Student: An arginine projects from a strand of our target, the bacterial small ribosomal subunit protein bS16, beside a tyrosine and a phenylalanine. The binder is a nanobody, numbered sequentially.

Target: MLKLRLTRLGRKKQPVYRIVAMEALGKRDGKAVAYLGTFNPLFAENQVKVNEEEVLKFLSNGAQPTQTVKSLLVKTGTWAKFEESKRK

Starting nanobody: QVQLQESGGGLVQAGGSLRLSCAASGRTSSIAAMGWFRQAPGKEREFVATVSWSGGRTVYADFVKGRFTLSRDNAKNMVYLQMNSLKPEDTAVYYCGAYVEIRYGSYYELLGYWGQGTQVTVSS

How do they meet?

Tutor: That arginine, target R8, forms a salt bridge with binder E101 in CDR3, while CDR2 lies against the target loops bearing P15 and L42. Every structure and binding effect here comes from calculation, not measurement.

Student: Taking the start as the current lead, does the S54P, Y99W, S106T, E109P mutant retain less affinity?

Tutor: Yes, it is predicted to retain less, and its placement is uncertain. Binder S54 hydrogen-bonds to the backbone of target K12, and E109 to target Q67 and T68. Proline lacks both a polar side chain and a backbone NH, so it may forfeit these bonds.

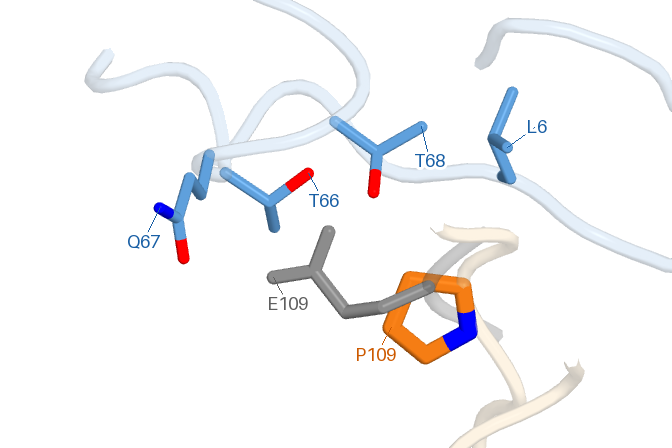
E109P overlaid on the lead's pose near target Q67 and T68, with the old side chain gray, the new orange and target residues blue. These views use one predicted model apiece and draw its polar contacts as dashes; the discussion ignores those that don't recur across predictions.

Student: Can I order G55W, Y107Q, L110T without worrying about losing binding?

Tutor: No, predicted binding drops, and no reliable pose emerges. In CDR3, Y107 rests against target R5, and L110 against target Y17 and F39. Smaller polar replacements probably cover these surfaces poorly.

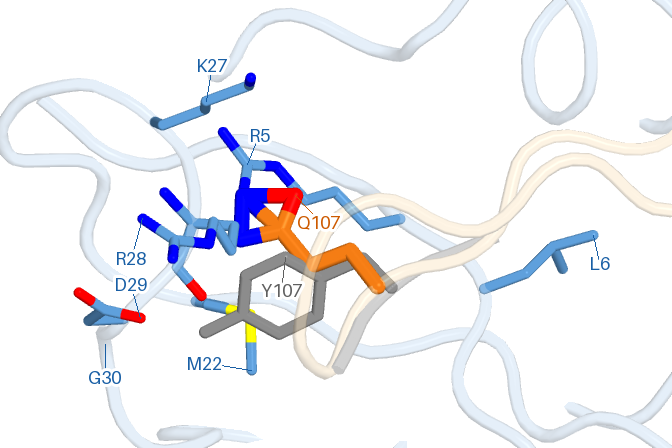
Y107Q near target R5 and L6.

Student: Is S52A, E101A, Y108F, E109T worse at binding than the current lead?

Tutor: Yes, far worse by prediction, with no dependable pose. Alanine cannot reproduce E101's salt bridge to target R8 or its hydrogen bond to target Y17. That is a plausible cause, though the other mutations cloud it.

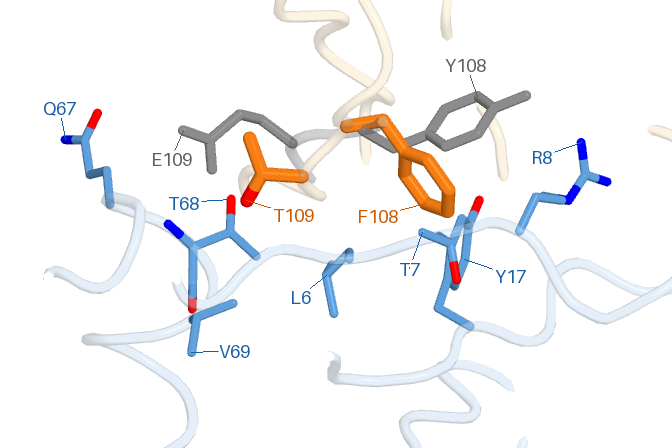
Y108F and E109T overlaid on the lead's pose near target R8, Y17 and T68.

Student: Does A33W, Y107L, Y108F, L110Y retain less affinity?

Tutor: Yes, far less is predicted, and the arrangement is unresolved. A33 in CDR1 only grazes target L42, but tryptophan may overfill that space. Tyrosine at 110 also brings a hydroxyl toward the target's aromatic patch.

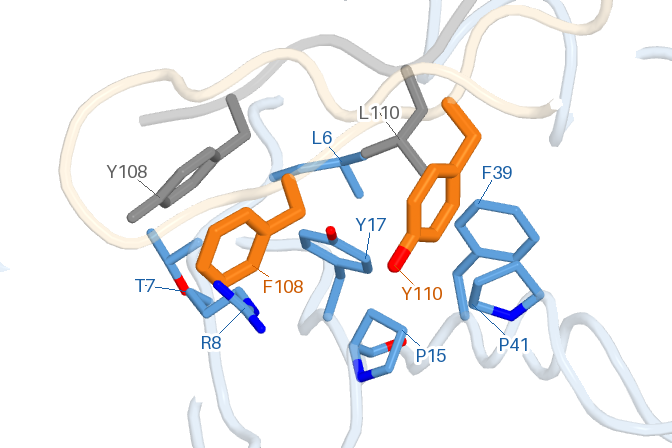
L110Y and Y108F overlaid on the lead's pose near target Y17 and F39.

Student: Can I order S54V, G55R, Y99F, E101M without losing binding?

Tutor: No, expected binding falls sharply, without a trustworthy pose. Methionine has no charge to offer target R8. Meanwhile, G55R adds positive charge beside target K13, which may repel it.

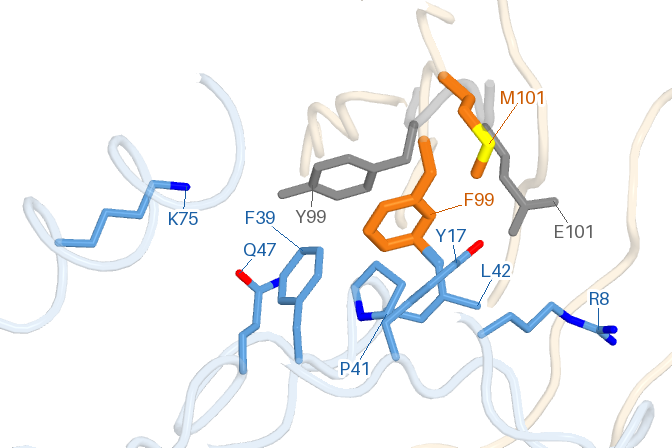
Y99F and E101M near target R8, Y17, F39 and P41.

Student: Is G55S, Y99Q, R103E a worse binder?

Tutor: Yes, it is computed to be far worse, and its position is unclear. Y99 in CDR3 leans on target F39 and P41, nonpolar partners that may suit glutamine poorly. Binder R103 has no consistent target contact, so contacts cannot explain its part.

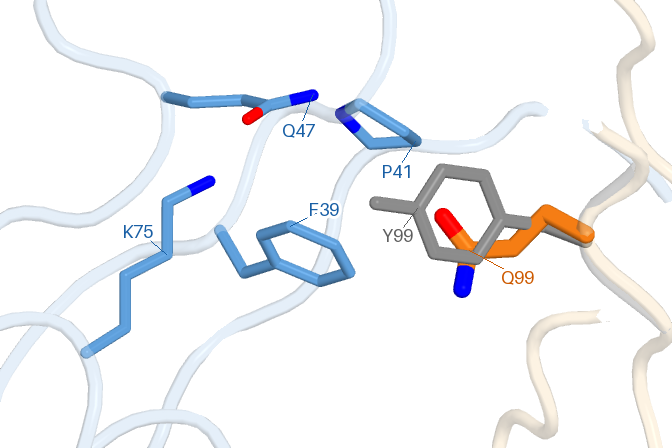
Y99Q near target F39 and P41.

Student: Does S52N, S106Y, L110F retain less affinity?

Tutor: No, predicted affinity is about the same. F110 keeps the contacts with target Y17 and F39 and the backbone hydrogen bond to T68, and adds packing against L6, P41 and T68. Y106 reaches target R28. However, N52 loses target P15, and E101 stops packing against target Y17. Gains and losses may cancel, and the current lead stays.

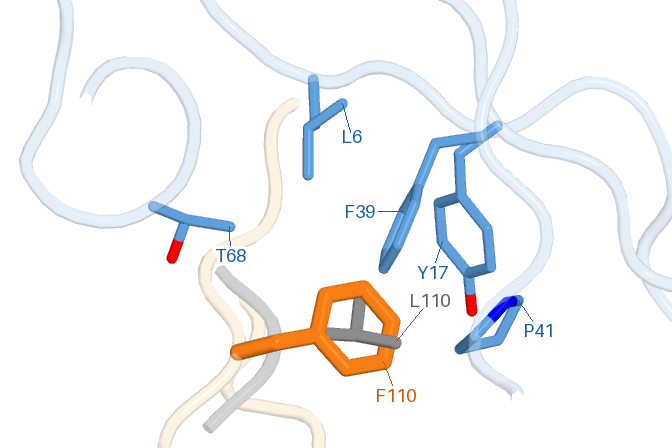
L110F among target L6, Y17, F39, P41 and T68.

Student: Can I order S52G, S54T, E109S without losing binding?

Tutor: No, modelled binding drops, and the pose is doubtful. Glycine removes the side chain facing target P15 and L42. Serine at 109 may be too short to reach glutamate's partners, target Q67 and T68, at the start of a helix.

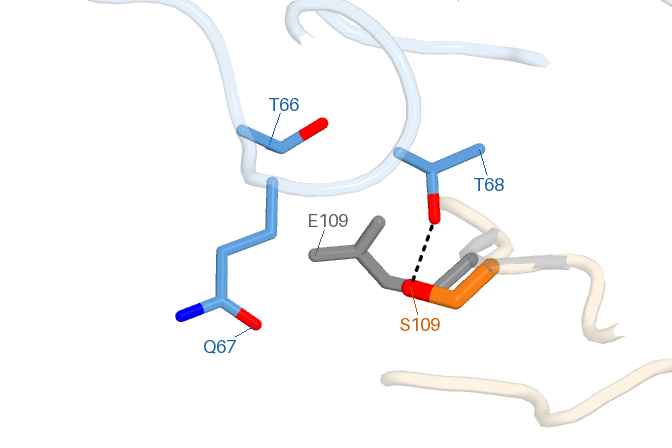
E109S near target T66, Q67 and T68.

Student: Is V51T, S54L, Y107D, E109L worse at binding?

Tutor: Yes, far worse in the prediction, with no settled placement. Leucine's side chain cannot hydrogen-bond as E109's can. Aspartate might seem a good partner for target R5, but it gives up Y107's broad ring, which may matter more.

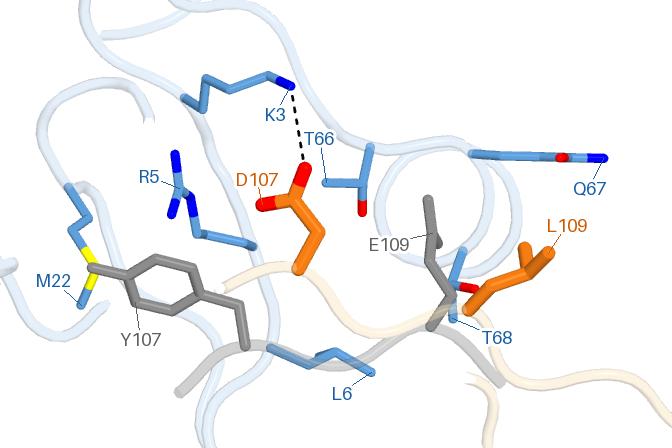
Y107D and E109L near target R5, Q67 and T68.

Student: Does T50F, Y99S, Y107L, L110V retain less affinity?

Tutor: Yes, much less is expected, and the pose is uncertain. Shrinking binder 99 and 110 together probably uncovers target F39, which both touch. Phenylalanine at 50 in CDR2 may also crowd target P41 and L42.

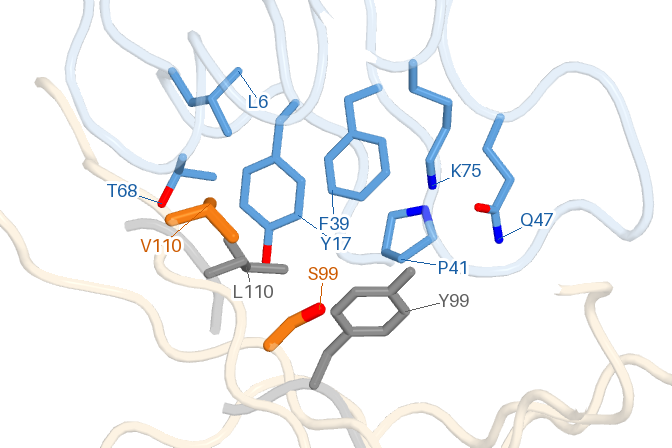
L110V and Y99S near target Y17, F39 and P41.

Student: Can I order E101D, Y107A, Y108H without losing binding?

Tutor: No, predicted binding drops steeply, with no convincing pose. Aspartate keeps the charge but may fall short of target R8 and Y17. The tyrosines cover target R5, T7, R8 and Y17, so reach alone cannot take the blame.

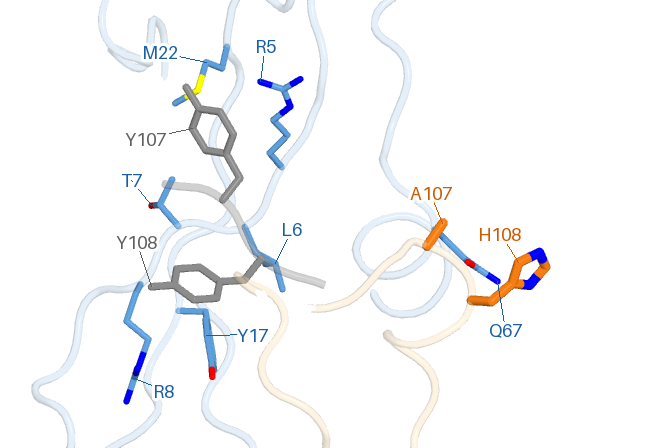
Y108H and Y107A overlaid on the lead's pose near target R5, T7 and R8.

Student: Is S52D, G55A, E101Y, Y108L a worse binder?

Tutor: Yes, it is modelled as far worse and cannot be placed reliably. Target R8 loses both its acidic partner at binder 101 and the ring at 108, which may outweigh anything happening in CDR2.

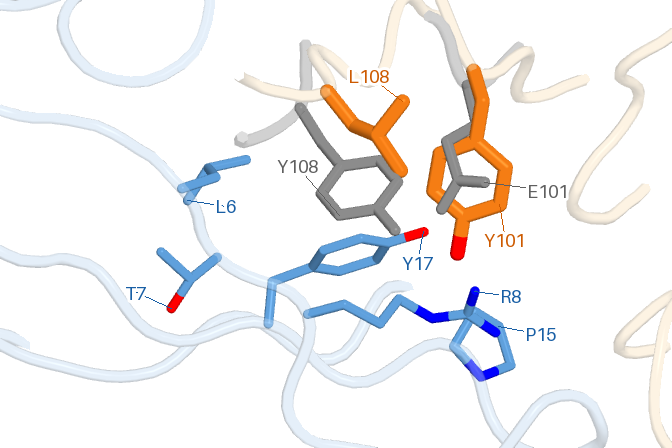
Y108L and E101Y overlaid on the lead's pose near target R8 and Y17.

Student: Does E101F, S106M, Y107Q retain less affinity?

Tutor: Yes, far less by prediction, again without a firm pose. Phenylalanine can supply neither the salt bridge nor the hydrogen bond of E101, and target R5 loses its aromatic neighbour.

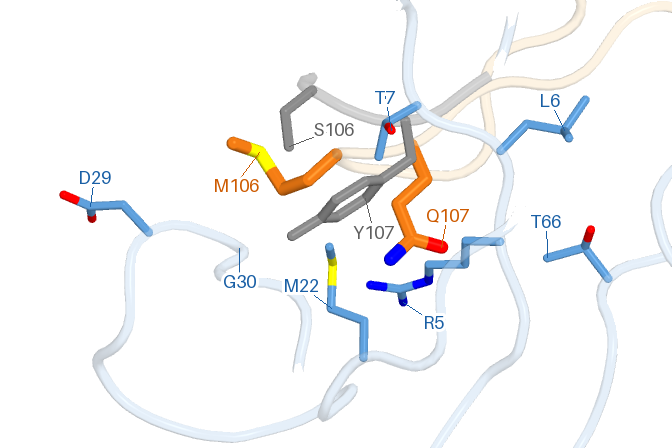
Y107Q and S106M overlaid on the lead's pose near target R5, L6 and T7.

Student: Can I order A33I, S52D, Y99L without losing binding?

Tutor: Yes, predicted binding improves greatly, making this the current lead. Where alanine only brushed target L42, I33 nestles against P15, P41 and L42. D52 keeps serine's partners, while L99 keeps target P41 but leaves F39. Binder A32 gains target P15, and L110 gains packing against target L6 and T68. Better filling of the nonpolar surface is a likely reason, though no mutation is isolated.

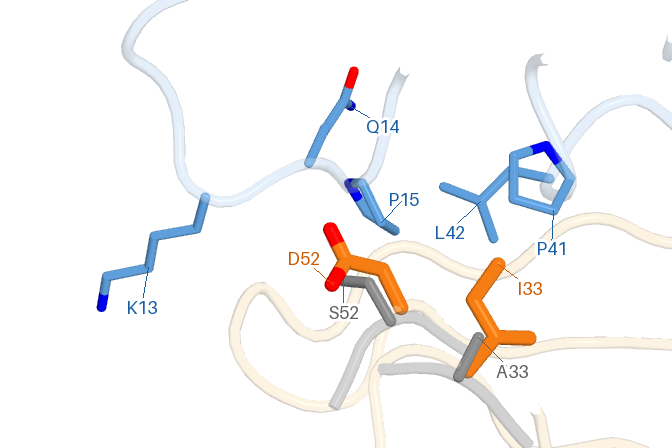
S52D and A33I near target P15, P41 and L42.

Student: Is T50N, D52S, S54W, Y108F worse than this new lead?

Tutor: No, it is predicted to be better, and all these mutations carry forward. T50 hardly met target L42, whereas N50 hydrogen-bonds to the backbone of P41 and L42. S54 only skims target K13 in the preceding lead; W54 lies against K12 and K13, whose long carbon chains suit a ring. The restored S52 still touches target P15 and L42.

F108 keeps the backbone hydrogen bond to target L6 and contact with R8, but loses T7 and Y17, and E101 loses some packing against R8. The CDR2 gains may outweigh this. Y108F evidently need not be harmful, despite its earlier company.

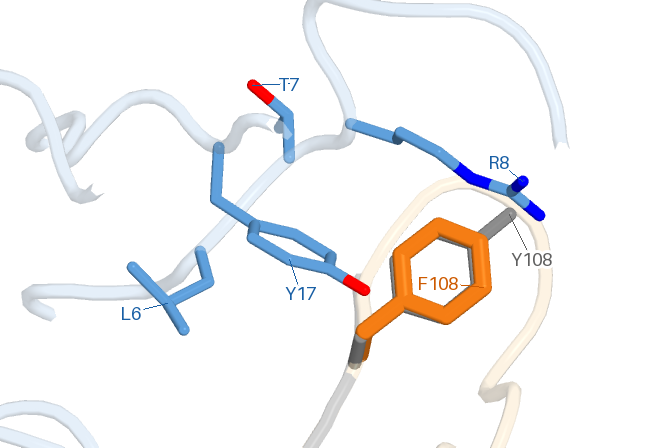
Y108F near target L6, T7, R8 and Y17.

Student: Does S29D, W54L, Y107N, F108Q retain less affinity than the current lead?

Tutor: Yes, far less is predicted, and the pose becomes unreliable. The rings lying against target K12, K13, R5 and R8 all disappear, probably costing much of that packing. Binder S29 has only a glancing contact with target K12.

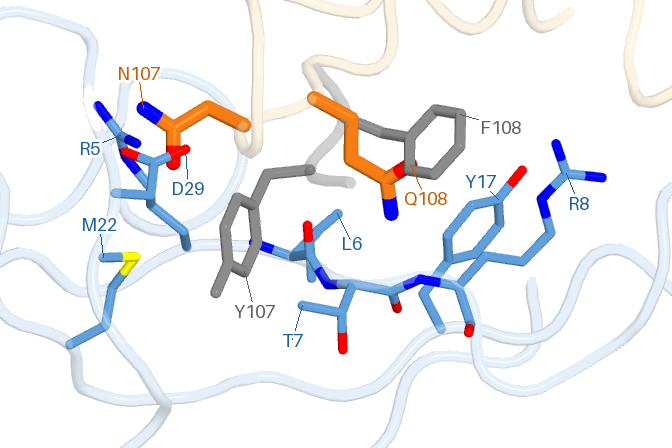
Y107N and F108Q overlaid on the lead's pose near target R5 and R8.

Student: Which design is best overall?

Tutor: The one carrying A33I, T50N, S54W, Y99L and Y108F. Its predicted binding is far better than the start's, and its interface is confidently modelled.

Final nanobody: QVQLQESGGGLVQAGGSLRLSCAASGRTSSIAIMGWFRQAPGKEREFVANVSWWGGRTVYADFVKGRFTLSRDNAKNMVYLQMNSLKPEDTAVYYCGALVEIRYGSYFELLGYWGQGTQVTVSS

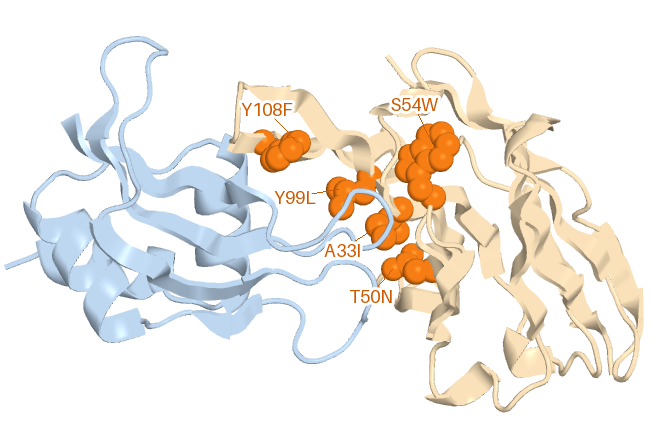
The final complex, with the target pale blue, the binder pale orange and side chains differing from the start as orange spheres.

Student: What does this target want from a binder?

Tutor: The predictions favor keeping CDR3's polar anchors: E101 for target R8 and Y17, E109 for target T68, and the backbone hydrogen bonds from binder 108 and 110 to target L6 and T68. They favor aromatic rings at 54, 107 and 108 against the target's lysines and arginines. Leucine at 110, or perhaps phenylalanine, suits target Y17 and F39. Around target P15, P41 and L42, they favor isoleucine at 33 and leucine at 99, with asparagine at 50 bonding to the exposed backbone.

Avoid replacing either glutamate, stripping those rings, or putting small polar residues at 99 or 110, and be wary of bulky aromatics at 33 and 50. Since mutations always come in groups here, these preferences remain inferences.